Researcher: The target is the CRISPR-associated endoribonuclease Cas2 from Paenibacillaceae.

Target sequence: MPGRRYYLVCYDIMEPRRWRQCYKLLHGYGERIQYSIFKCRLTEKQLAELRWKLVKVLNRDEDRLLITPIHPDDLSRIFLLNMPDITEDSQDSFVLV

Starting minibinder: SRSWRTWLFLFRILLRSLKRNPEFIRSEEGRAVIREHIAVLRSFANGENGEEFRRLAREYEALLNQ

Predicted structure:
């Protein structure tokens, strides 16, 4: 069976209509875990399909896109990025030296 | 600005995570992923805190040299 891996899809999209298009598209592949970050569990074929669809929507001059594999054990660090008060209770988000 | 702080923390987390998996870093897939990280880091190079993004990009580039 084709292997499936966890990916983060991180985006920064300037134009609201393109943002909404990407959001709707990503909702078909995974789940939002933070503002502009989706967690997706994909085969290589699904990854290629998703990348192709996102590139068709994005403006290369204005928008940013990062698709990266991530081990599930590292997901907790990502959840902490947008929780301002959690950093006082968790040193990991600020102490990544 | 609004997003560069988030991206900076993200890239620092991902760098540490990548360093824990040297077999992936040496693979063709891992190297392609690292090059994509570098491209995004470079897109921040002329904006706010650009020096730190350039420094971080050089750390990612070093992964490609091992």
């Amino acid at each position: 069976m084709p292997g499936r891996r966890y990916y983060l899809v991180c985006y920064d999209i300037m134009e609201p209509r393109r943002w909404r298009q990407c959001y709707k598209l990503l909702h078909g592949y995974g789940e939002r875990i933070q503002y502009s970050i989706f967690k997706c569990r994909l085969t290589e074929k699904q990854l290629a399909e998703l990348r192709w669809k996102l590139v068709k929507v994005l403006n290369r001059d204005e928008d940013r896109l990062l698709i990266t594999p991530i081990h599930p054990d590292d997901l907790s660090r990502i959840f902490l990025l947008n929780m301002p008060d959690i950093t006082e209770d968790s040193q990991d988000s600020f102490v990544l030296v | 600005s609004r997003s560069w702080r988030t991206w900076l923390f993200l890239f620092r987390i991902l760098l540490r995570s990548l360093k824990r998996n040297p077999e992936f870093i040496r693979s063709e897939e891992g190297r392609a992923v690292i090059r994509e990280h570098i491209a995004v880091l470079r897109s921040f190079a002329n904006g706010e805190n650009g020096e730190e993004f350039r420094r971080l990009a050089r750390e990612y580039e070093a992964l490609l040299n091992q």

Modeller: Nothing here is measured in a lab; structures and outcomes alike are computed predictions.

Researcher: In the binder's first helix, Leu10 rests against the target's Cys10 and Leu81. What does L10V do?

Modeller: It gives a predicted gain and becomes the incumbent. Val10 only grazes the target's Leu8, Cys10 and Ile37, and binder Phe24 leaves target Pro69. The contacts don't explain the gain, though a smaller side chain may fit more easily.

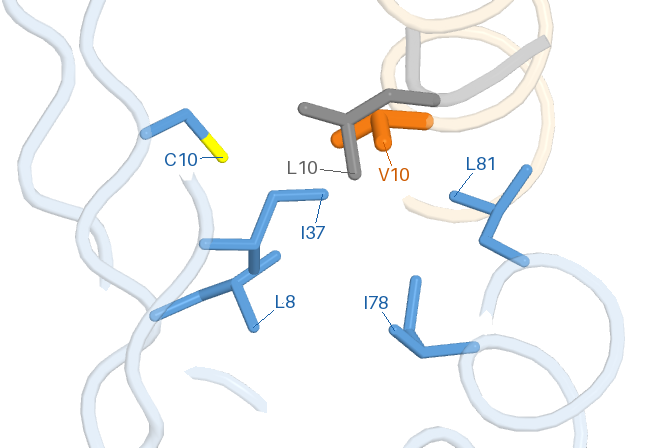
L10V near target Leu8, Cys10, Ile37, Ile78 and Leu81, with the old side chain gray, the new one orange and target residues blue. In every panel, a dashed line is a polar contact in that particular model; the description keeps to bonds found in a majority of the models.

Researcher: What about E36S, L41I, S43D and F44L in the third helix? Glu36 forms a salt bridge with target Arg51, Leu41 has no steady contact, and Ser43 hydrogen-bonds to target Arg64, which Phe44 also touches.

Modeller: The design ranks far worse, with no reliable binding arrangement. Blame can't be divided among the four changes.

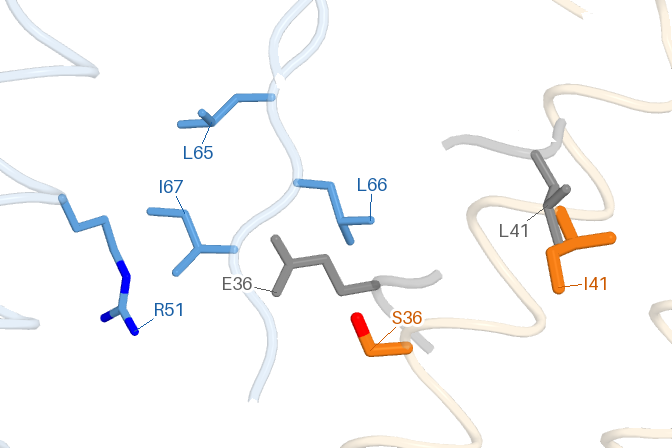
E36S and L41I with target Arg51, Leu65, Leu66 and Ile67.

Researcher: Binder Asn21 sits in a loop without a lasting target contact. How does N21H fare?

Modeller: It underperforms in silico. His21 meets target His71 and hydrogen-bonds to target Asp74, but the binder shifts. Its first helix gains contacts while its third loses links to the target's Arg51, Leu66 and Arg64, which may cost more than the additions are worth.

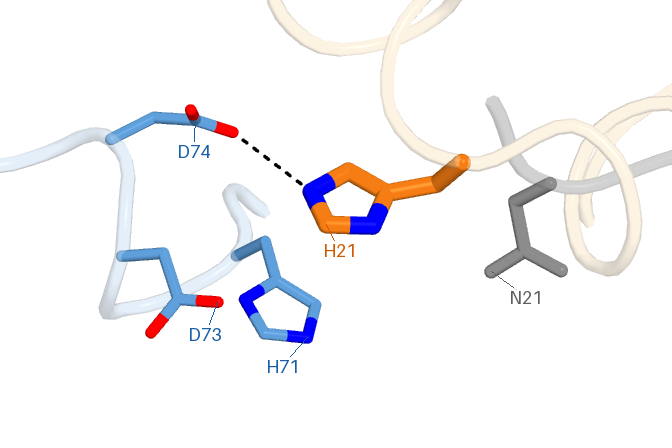
N21H with target His71, Asp73 and Asp74.

Researcher: And F44L alone, replacing the ring that lies against target Arg64?

Modeller: That is a large predicted loss, leaving no dependable pose. Leucine is still hydrophobic, so the ring's size or flat face probably matters, either against the arginine or within the binder's fold.

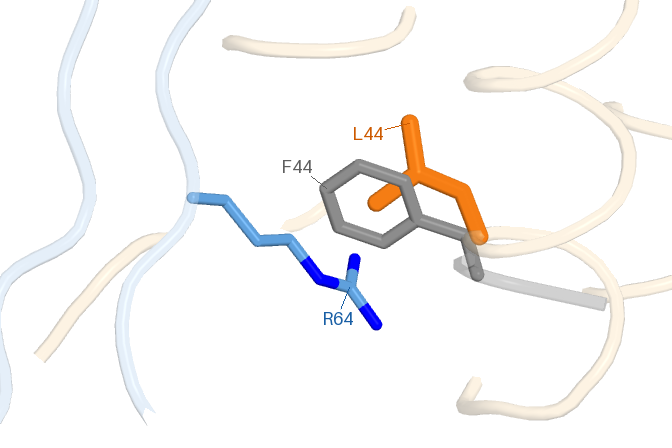
F44L beside target Arg64.

Researcher: Take R5E, L14Y, R20S and F44E. On the target, the binder's Arg5 touches Asp89, Leu14 covers Thr68 and Ile70, Arg20 pairs with Asp74 near Arg77, and Phe44 meets Arg64.

Modeller: This ranks far below the incumbent and finds no convincing placement. Losing the Phe44 ring is a plausible cause, but the other changes could contribute.

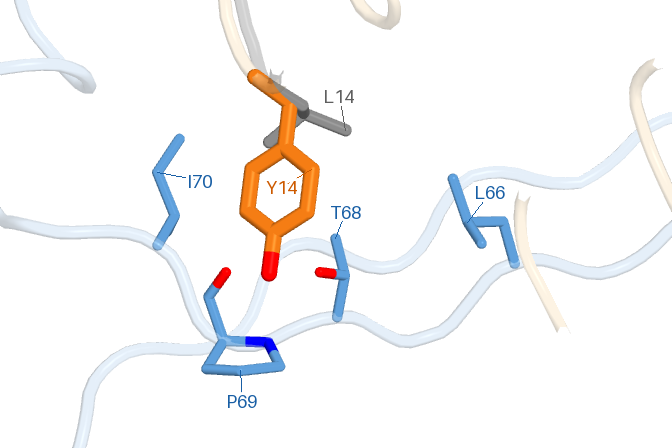
L14Y laid onto the earlier design's pose, with target Leu66, Thr68, Pro69 and Ile70.

Researcher: How about S1H, R5S, I13Y and V40E? Binder Ser1 has no steady partner, Arg5 touches target Asp89, Ile13 sits against target Arg77 and Ile78, and Val40 brushes target Leu65 and Leu66.

Modeller: The set is predicted to diminish binding sharply, and the pose becomes uncertain. A charge beside two leucines could be costly, as could a bulkier residue at binder position 13, but neither is isolated.

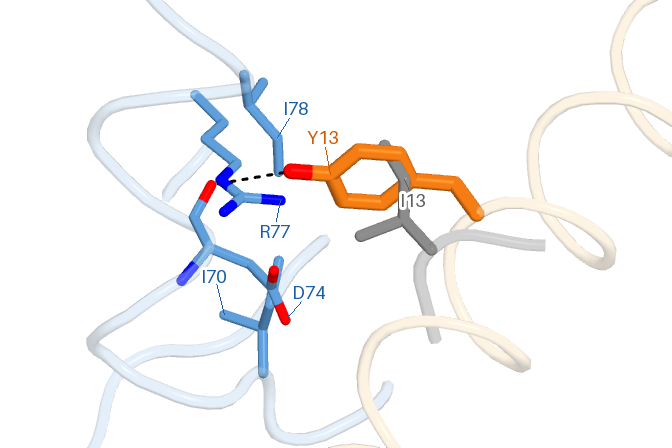
I13Y with target Ile70, Asp74, Arg77 and Ile78.

Researcher: The binder's Ser43 and Phe44 both engage target Arg64. What happens with just S43D and F44L?

Modeller: Another large predicted loss, with no trustworthy pose. Aspartate could in principle pair with arginine, but it doesn't rescue F44L.

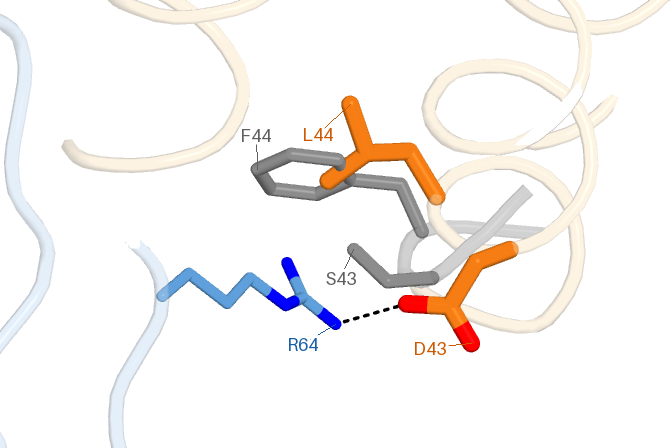
S43D and F44L beside target Arg64.

Researcher: In the first helix, Phe9 leans on target Leu81, and Arg16 lies near the similarly charged target Arg77. What of F9E with R16E?

Modeller: The pair outperforms the incumbent in silico and replaces it. Glu9 still touches Leu81, while Glu16 forms a salt bridge with Arg77. Binder Thr6 gains a hydrogen bond to target Asn82, and Val10 reaches target Ile78. Turning repulsion into attraction probably helps, although the two changes share the credit.

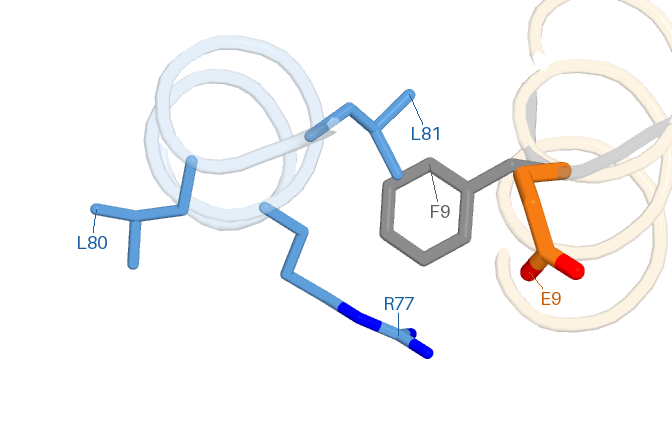
F9E with target Arg77, Leu80 and Leu81.

Researcher: On this new background, binder Phe44 still contacts target Arg64. How does F44L do here?

Modeller: It again ranks far worse and has no reliable pose. The changes in the first helix apparently can't compensate for the missing ring.

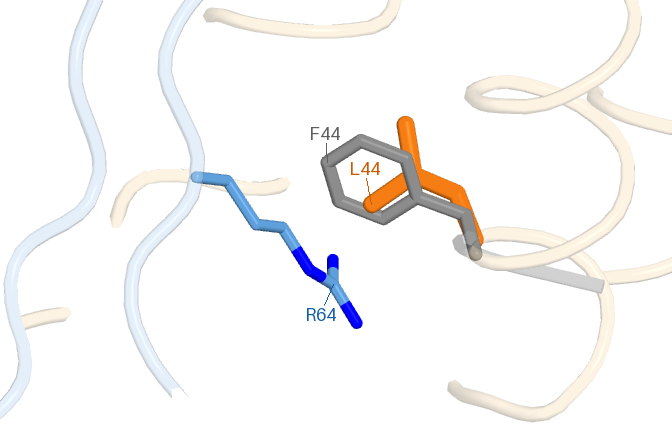
F44L next to target Arg64.

Researcher: Suppose N21H comes with E36S. Binder Asn21 has no stable contact, and Glu36 pairs with target Arg51.

Modeller: That is a predicted loss. His21 touches and hydrogen-bonds to target His71, while Ser36 gives up the salt bridge and merely skims target Leu66. Since N21H also ranked worse alone, the serine's part is unclear.

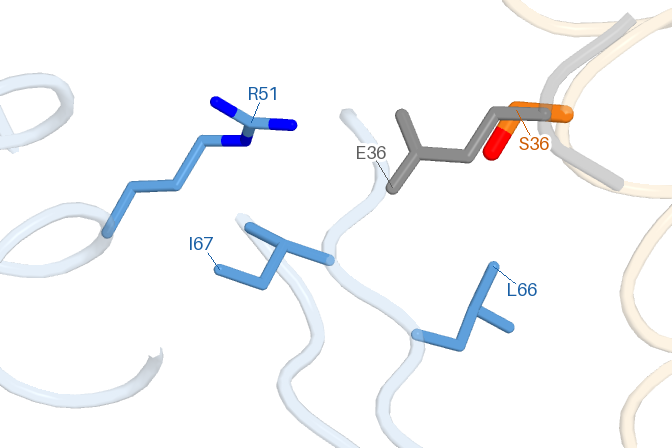
E36S with target Arg51, Leu66 and Ile67.

Researcher: Consider R2M, E23D, H37V and V40F. The binder's Arg2 and Glu23 lack steady contacts, His37 touches target Leu66 and hydrogen-bonds to target Thr68, and Val40 grazes target Leu65 and Leu66.

Modeller: Together they are predicted to boost binding, and this becomes the incumbent. Met2 lies along target Gln34 to Ile37, and Phe40 spreads over the target's Cys10, Asp12, Arg64, Leu65 and Leu66. Val37 keeps Leu66, and Asp23 has no steady partner. Binder Trp7 moves from the target's Asp12, Arg64 and Leu66 to its Ser36 and Ile37. Broader nonpolar coverage is the likely benefit, though no single change can claim it.

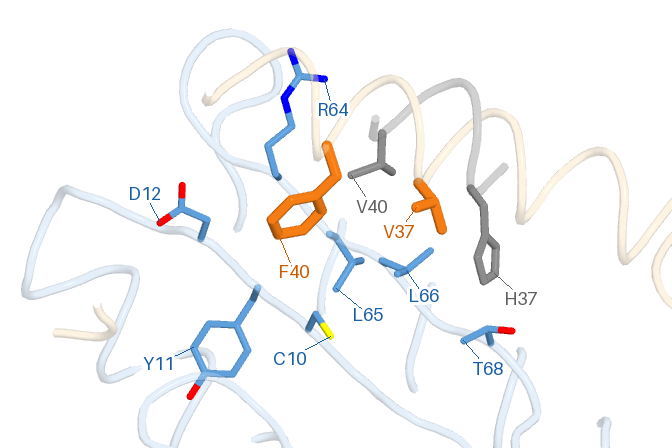
V40F and H37V with target Cys10, Tyr11, Asp12, Arg64, Leu65, Leu66 and Thr68.

Researcher: Binder Val10 now nestles against target Ile37 and Ile78. What does V10W bring?

Modeller: A large predicted loss. Trp10 adds target Ile33 and Gln34, but the pose shifts, breaking the links from the binder's Thr6, Glu9 and Ile13 to the target's Asn82, Leu81 and Arg77, respectively. The large ring probably pushes the helix out of place.

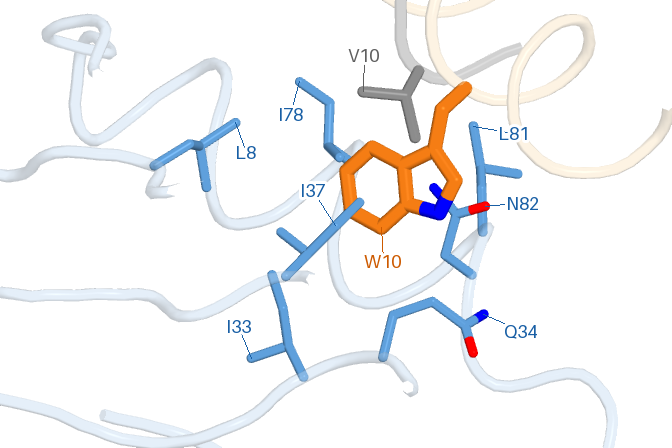
V10W with target Leu8, Ile33, Gln34, Ile37, Ile78, Leu81 and Asn82.

Researcher: What if V10W joins S1V, M2Y and F40E? Val10 has those two isoleucines, Ser1 brushes target Tyr35, Met2 follows target Gln34 to Ile37, and Phe40 covers the patch around target Cys10 and Leu66.

Modeller: The design underperforms badly in silico, with no credible pose. V10W could account for much of that, and a glutamate facing target Asp12 and Leu66 may add to it.

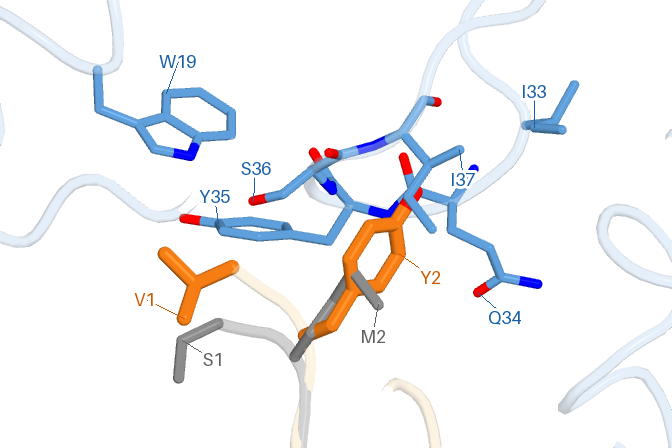
M2Y and S1V laid onto the earlier design's pose, with target Trp19, Ile33, Gln34, Tyr35, Ser36 and Ile37.

Researcher: Binder Ile13 contacts the target's Asp74, Arg77, Ile78 and Leu81, while Phe44 now only skims target Asp12. How do I13R and F44K fare?

Modeller: They rank far worse. Arg13 hydrogen-bonds to the backbone of target Arg77 and touches target Ile78 and Met83, and Lys44 pairs with Asp12. However, binder Thr6 loses target Asn82, and Phe40 loses target Leu65. The new polar links seem a poor trade for two hydrophobic side chains.

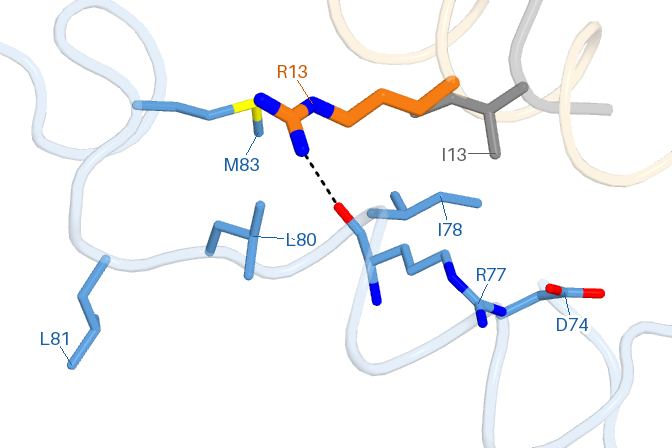
I13R with target Asp74, Arg77, Ile78, Leu80, Leu81 and Met83.

Researcher: And M2R, E9Q, V10I and E48P? On the target, the binder's Met2 spans Gln34 to Ile37, Glu9 touches Leu81, and Val10 meets Ile37 and Ile78. Glu48, in a binder loop, has no regular partner.

Modeller: Predicted binding drops steeply. Arg2 and Pro48 make no steady contact, Gln9 keeps Leu81, and Ile10 retains only Ile78. Binder Ser17 also stops resting on target Asp74. Losing the methionine's contacts may matter, but it isn't tested alone.

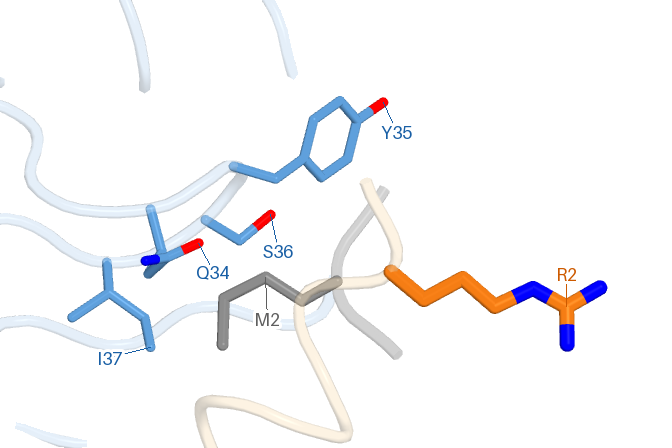
M2R with target Gln34, Tyr35, Ser36 and Ile37.

Researcher: Binder Val37 rests on target Leu66. What is the effect of V37M?

Modeller: It ranks about level, so the incumbent stays. Met37 adds target Thr68, while binder Leu14 trades Thr68 for target Leu8, and Ser17 no longer lies against target Asp74. These exchanges may cancel out.

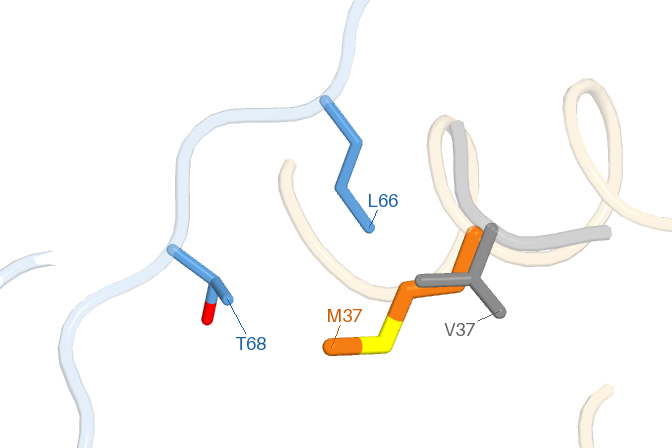
V37M with target Leu66 and Thr68.

Researcher: F11Y and F40Y each add a hydroxyl. Binder Phe11 touches target Leu66, as does Phe40 within its wider patch. What follows?

Modeller: A large predicted loss, without a well-defined pose. A buried hydroxyl needs room and a hydrogen-bond partner, and one or both sites may lack them.

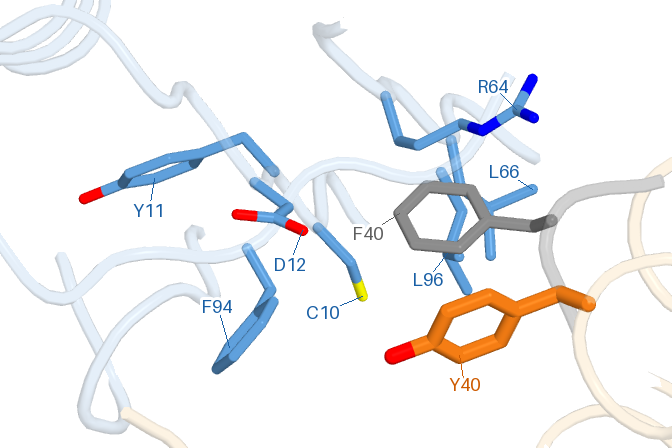
F40Y with target Cys10, Tyr11, Asp12, Arg64, Leu66, Phe94 and Leu96.

Researcher: What about M2L, W7F, E9A and E36D? On the target, the binder's Met2 lines Gln34 to Ile37, Trp7 contacts Cys10, Tyr11, Ser36 and Ile37, Glu9 touches Leu81, and Glu36 grazes Leu65 and Leu66.

Modeller: This ranks much worse. Leu2 has no lasting contact, Phe7 keeps only Ile37, Ala9 retains Leu81, and Asp36 brushes Leu66. The binder shifts, and its Thr6, Ile13 and Leu14 lose the target's Asn82, Ile78 and Thr68, respectively. The shorter side chains may together anchor the first helix less well.

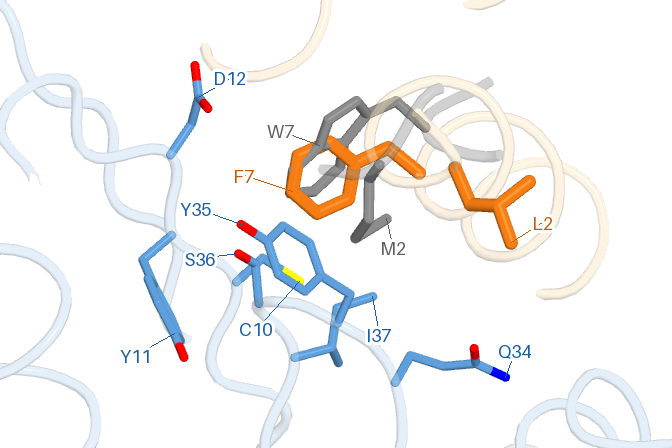
W7F and M2L with target Cys10, Tyr11, Asp12, Gln34, Tyr35, Ser36 and Ile37.

Researcher: Which design comes out best overall?

Modeller: The one carrying R2M, F9E, L10V, R16E, E23D, H37V and V40F. It ranks far better than the start, and its interface is predicted with confidence.

Final sequence: SMSWRTWLEVFRILLESLKRNPDFIRSEEGRAVIREVIAFLRSFANGENGEEFRRLAREYEALLNQ

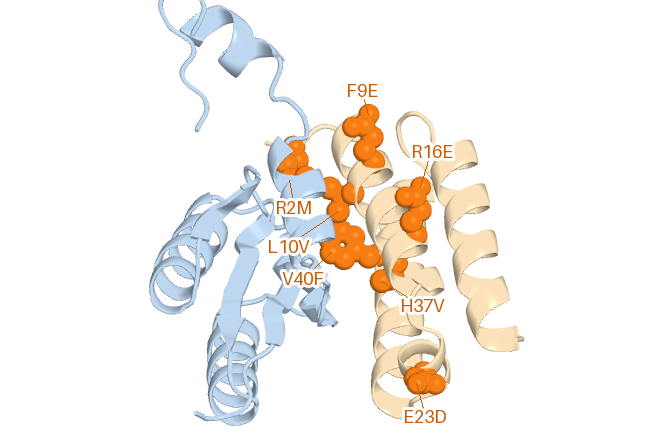
The final complex, with the target pale blue, the binder pale orange and side chains that differ from the start as orange spheres.

Researcher: So what does this target want from a binder?

Modeller: The predictions favor nonpolar coverage of the target's Cys10, Ile37, Leu66 and Ile78. In the binder, that means aromatic Trp7, Phe11 and Phe40, compact Val10, aliphatic Ile13 and Leu14, valine or methionine at 37, and Met2 along the target's Gln34 to Ile37. Most of that evidence comes from grouped changes. Phe44 is worth keeping despite its slight final contact, since every design replacing it ranks far worse.

Around this core, the binder's Thr6 bonds to target Asn82, Ser17 and Arg20 to target Asp74, and Glu29 to target Arg5. Glutamates at binder positions 9 and 16 are favored as a pair, though the Glu16 salt bridge isn't among the final contacts.

The predictions disfavor tryptophan at binder position 10, histidine at 21 and tyrosines at 11 and 40 together. Less certainly, they disfavor charges at 13 and 40. Extra contacts appear to be a poor bargain when they displace the helices.